The binder covered a largely helical surface of the crossover junction endodeoxyribonuclease RuvC, an enzyme that resolves Holliday junctions. Two target helices and their neighboring loops formed the site, and the 64-residue minibinder laid two helices of its own against them. Nothing here was measured: both the structures and the outcomes came from computation.

Target sequence: MNKIIKVVGIDPSLSNFGIVFGELDIGNNTVVKIERMELTQTESGDTKKSVRVNSDDLRRASEIWKKAKPIIEQAQLIFCELPVGSQSSRAQTSYGICIGVLACIDKPLIQVTPIEIKKFVAGKKTTTKEEIIAWATQKHPEAPWLTRKEKGKVKLVNKNEHLADAIAAIHTGMQTDQYRQIASVLSSLI

Starting binder: NKGGLNMTQEELKEAVRIVSHAIKFEEKILAAAEASGDVKKAKLAREVLQDYYRMLKDALDQLQ

## Design 1: position 14

The first substitution put phenylalanine in place of Glu14, on the binder's first helix. The glutamate had packed against and hydrogen-bonded to target Trp65, and formed a salt bridge with Lys69. Predicted affinity decreased. The ring still lay against Trp65 but made neither polar contact, so a bulky, uncharged group probably suited this spot poorly.

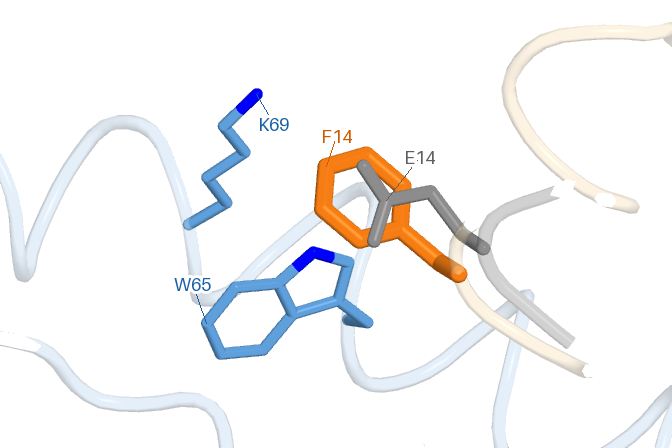
Phenylalanine in place of Glu14 near target Trp65 and Lys69, with the old side chain gray, the new one orange and target residues blue. Throughout, dashed lines are the polar contacts of just the one model drawn; only those that persist from model to model count as bonds in the text.

## Design 2: position 21

Methionine went in place of His21, which rested on target Gly100 and Ala103. The calculation disfavored it. Methionine touched the same residues, so the contacts left the result unexplained.

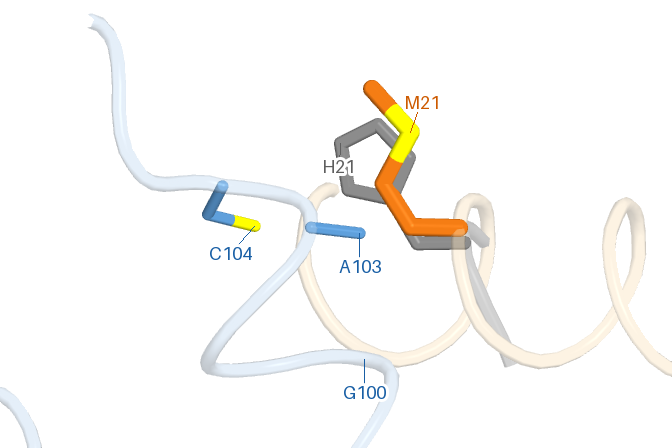
Methionine in place of His21, with target Gly100, Ala103 and Cys104.

## Design 3: position 25

This design had tyrosine in place of Phe25, whose ring lay on target Tyr95, Gly96 and Ile99. Predicted affinity was essentially unchanged, and the starting binder remained the incumbent. Tyrosine gained a hydrogen bond to Tyr95 and kept the packing except at Gly96, perhaps an even trade.

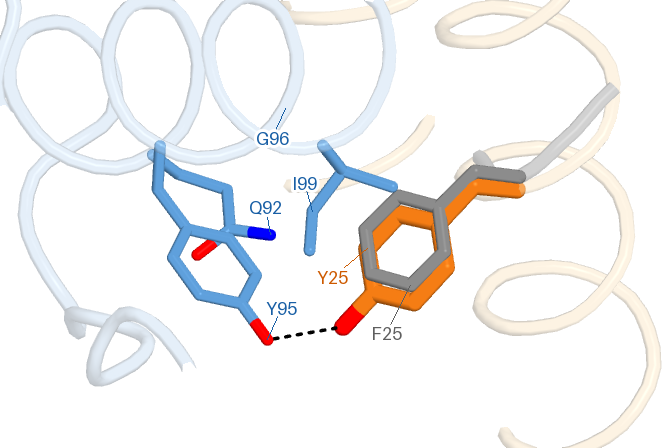
Tyrosine in place of Phe25, with target Tyr95, Gly96 and Ile99.

## Design 4: position 54

On the second helix, lysine was tried in place of Arg54, which pressed against the like-charged target Arg52. The change was computed to be about neutral and was not kept. Lysine left Arg52 and only grazed target Asn54; any relief from repulsion may have been offset by lost packing.

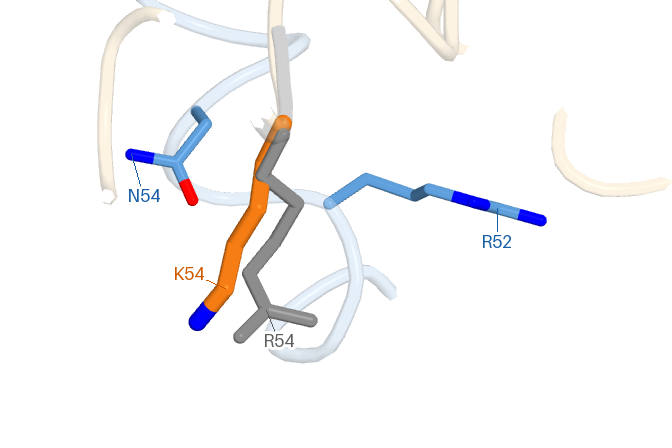
Lysine in place of binder Arg54, with target Arg52 and Asn54.

## Design 5: position 55

Next came valine in place of Met55, which lay against target Asn54 and Ile97. This was predicted to weaken binding. Valine kept Asn54 and met Leu58, as did binder Leu5, but it lost Ile97. Methionine's longer nonpolar reach probably mattered.

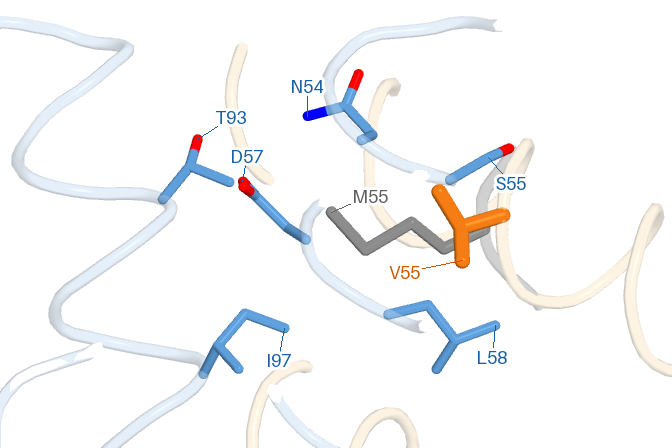
Valine in place of Met55, with target Asn54, Leu58 and Ile97.

## Design 6: positions 44 and 55

Arginine in place of Leu44 was combined with glutamine in place of Met55. The leucine had touched target Gln87 and Ser89, and the methionine Asn54 and Ile97. Together they were computed to be unfavorable. Arginine added packing on Ser88 and a hydrogen bond to the Gln87 backbone, while glutamine shifted to Leu58 and bonded to its backbone. Position 55 had again lost Ile97, a plausible cost, though the two substitutions could not be judged separately.

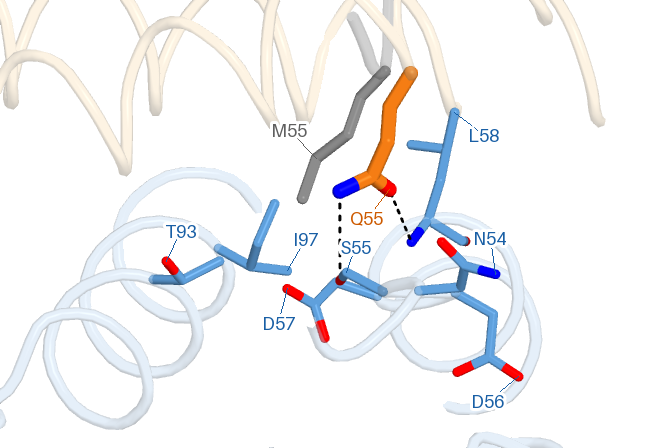
Glutamine in place of Met55, with target Asn54, Leu58 and Ile97.

## Design 7: positions 11 and 14

Here phenylalanine stood in place of Glu11, and glutamine in place of Glu14. The glutamates had formed salt bridges with target Lys66 and Lys69, respectively, and Glu14 also engaged Trp65. Predicted affinity decreased sharply. The binder could not be placed reliably, so there were no new contacts to interpret. Removing both acids opposite a pair of lysines may have been responsible.

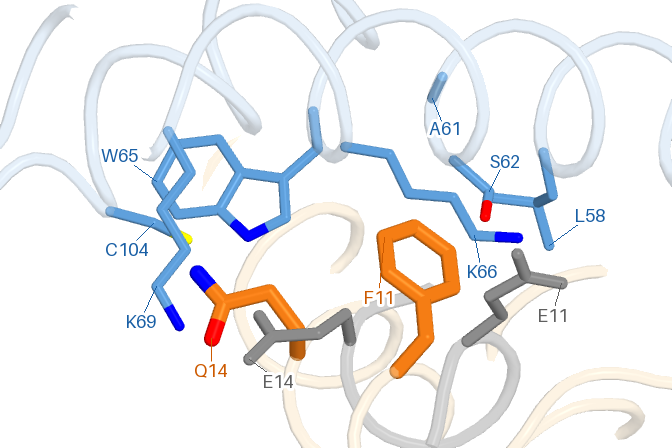
Phenylalanine in place of Glu11 and glutamine in place of Glu14, with target Trp65, Lys66 and Lys69.

## Design 8: position 22

Methionine was placed at Ala22, where the binder's small methyl group met target Ile97. The substitution was predicted to weaken binding. Methionine reached Gly96 as well, but binder His21 lost Gly100, and Tyr52 lost both Gly96 and its hydrogen bond to the Thr93 backbone. The larger side chain probably crowded its neighbors off the target helix.

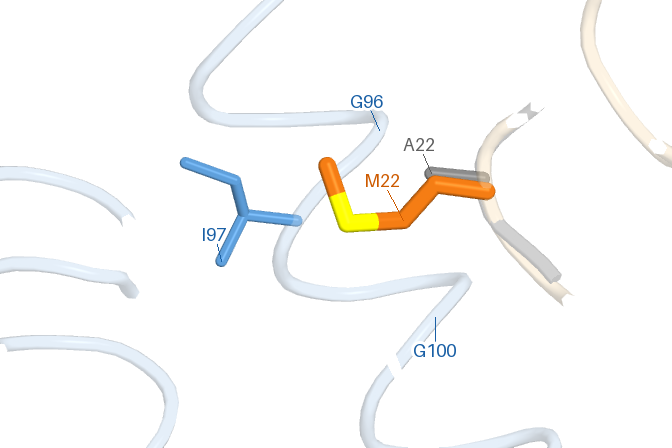
Methionine in place of Ala22, with target Gly96, Ile97 and Gly100.

## Design 9: positions 11 and 44

Isoleucine in place of Glu11, the partner of target Lys66, came with phenylalanine in place of Leu44, which sat on Gln87 and Ser89. The calculation strongly disfavored the pair. Isoleucine merely brushed Ser62, and phenylalanine hardly met leucine's former partners. The lost salt bridge, the looser packing or both could have been the cause.

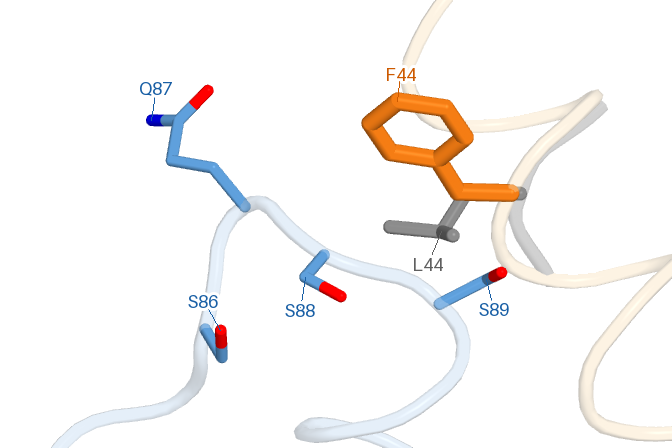
Phenylalanine in place of Leu44, with target Gln87 and Ser89.

## Design 10: position 52

Histidine went in place of Tyr52, which packed against target Thr93, Gly96 and Ile97 and hydrogen-bonded to the Thr93 backbone. Predicted affinity increased, and this design became the incumbent. Histidine kept the hydrogen bond and the packing on Gly96 and Ile97, while binder Val19 now reached Ile97 and Asp51 settled against Thr93. The smaller ring may have allowed a closer fit.

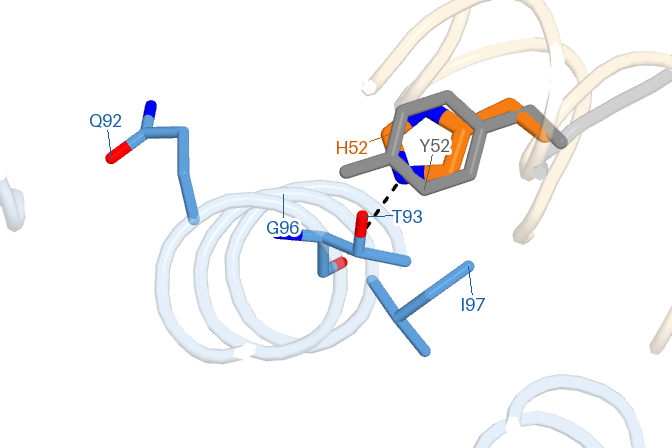
Histidine in place of binder Tyr52, with target Thr93, Gly96 and Ile97.

## Design 11: position 14

With His52 retained, aspartate was tried in place of Glu14, the residue engaging target Trp65 and Lys69. It was favored by the calculation and carried forward. Aspartate packed on Trp65 without the hydrogen bond or salt bridge, and binder Glu11 gained a backbone hydrogen bond with Ser62. Phenylalanine had lost the same polar contacts with the opposite result, suggesting that small size or negative charge counted for more than those particular bonds.

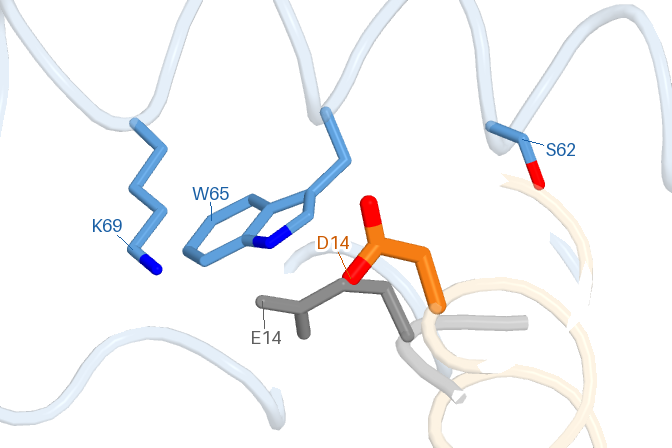
Aspartate in place of Glu14, with target Ser62, Trp65 and Lys69.

## Design 12: positions 29 and 51

This design added leucine in place of Ile29, which only skimmed target Gln92, and glutamine in place of Asp51, which packed against and hydrogen-bonded to Thr93. The combination was predicted to strengthen binding, and both entered the incumbent. Leucine remained marginal, whereas glutamine left Thr93 to hydrogen-bond with Asn54. That amide pairing was a plausible source of the gain, but neither substitution was tested alone.

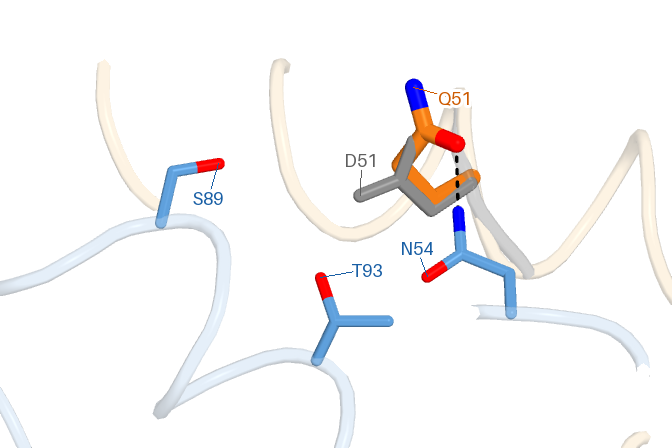
Glutamine in place of Asp51, with target Asn54 and Thr93.

## Design 13: positions 25 and 40

Arginine in place of Phe25, then lying on target Tyr95 and Ile99, was paired with leucine in place of Lys40, which had no lasting target contact. The design was computed to be highly unfavorable. Arginine retained only Ile99, and leucine stayed clear of the target. Binder His21 also lost Gly100, Met55 lost Leu58, and Asp58 lost a salt bridge with Arg52. Since tyrosine had been tolerated, removing the aromatic ring was the likelier cause, though Leu40 could have contributed.

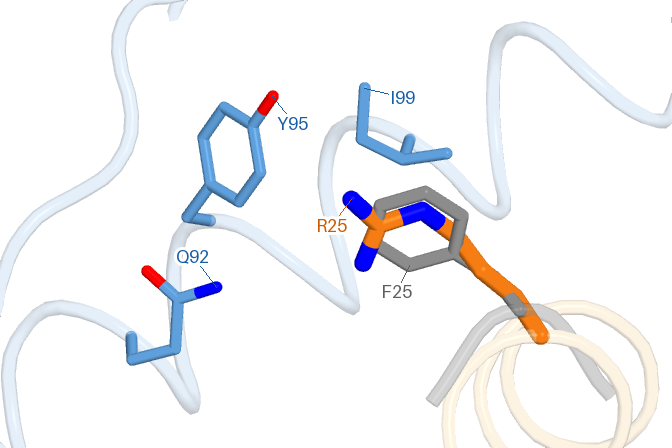
Arginine in place of Phe25, with target Tyr95 and Ile99.

## Design 14: position 51

Phenylalanine went in place of Gln51, the hydrogen-bonding partner of target Asn54. Predicted affinity decreased steeply. The ring made only glancing contact with Asn54, Ser89 and Thr93. Despite some new packing elsewhere, binder Val19 and Ala22 lost Ile97, and Glu11 lost its bond with Ser62. A bulky nonpolar group in this polar patch probably unseated the binder.

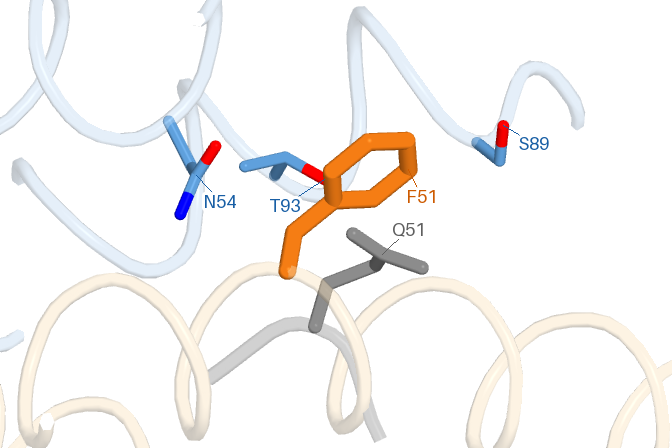
Phenylalanine in place of Gln51, with target Asn54, Ser89 and Thr93.

## Design 15: position 40

Serine was put in place of Lys40, which did not consistently touch the target. The calculation showed little difference, and the incumbent stood. Serine also stayed off the interface. The salt bridge between binder Asp58 and target Arg52 disappeared, suggesting that it contributed little.

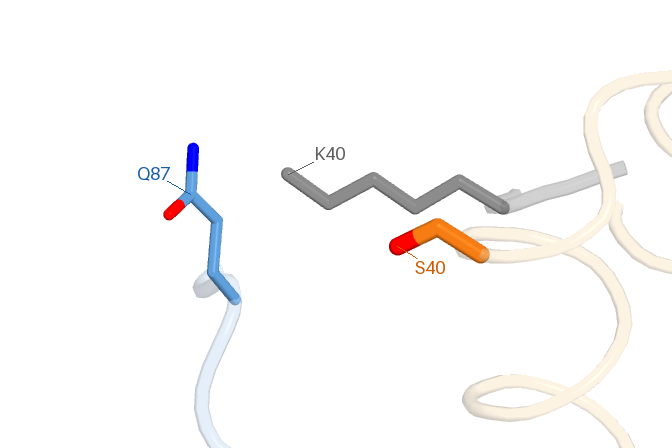
Serine in place of Lys40, with target Gln87.

## What this target wants

The best binder was design 12, carrying Asp14, Leu29, Gln51 and His52. Its interface was modelled with confidence, and its predicted affinity was far higher than at the start.

Final binder: NKGGLNMTQEELKDAVRIVSHAIKFEEKLLAAAEASGDVKKAKLAREVLQQHYRMLKDALDQLQ

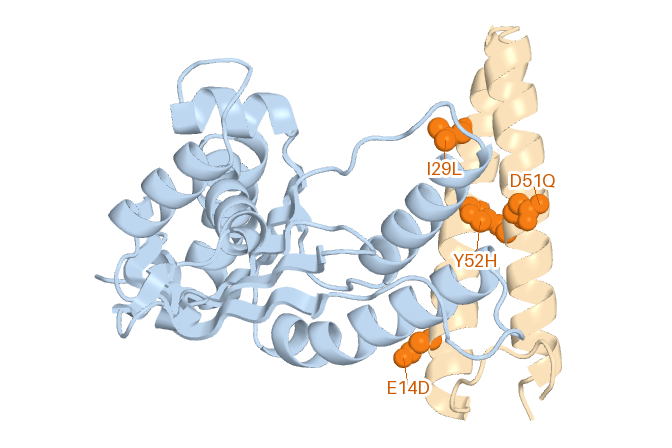
The final complex, with the target pale blue, the binder pale orange and the substituted side chains as orange spheres.

The predictions favored a close, largely nonpolar fit over target Leu58 and the helix from Tyr95 to Cys104. Binder Ala15, Ile18 and Val19 supplied part of it, though they were never varied. Around them, the preferences were histidine at 21, a small residue at 22, an aromatic ring at 25, histidine over tyrosine at 52, and methionine reaching target Ile97 from 55.

Toward the edges, the calculation favored aspartate at 14 against target Trp65 and a polar side chain at 51, with glutamine bonding to Asn54 in the best design. Glu11 and Leu44 appeared worth keeping, although they were changed only in pairs. Binder positions 40 and 54 each tolerated a polar alternative. The predictions argued against extra bulk at 22, shortening Met55, and aromatic rings in place of the polar residues at 14 and 51.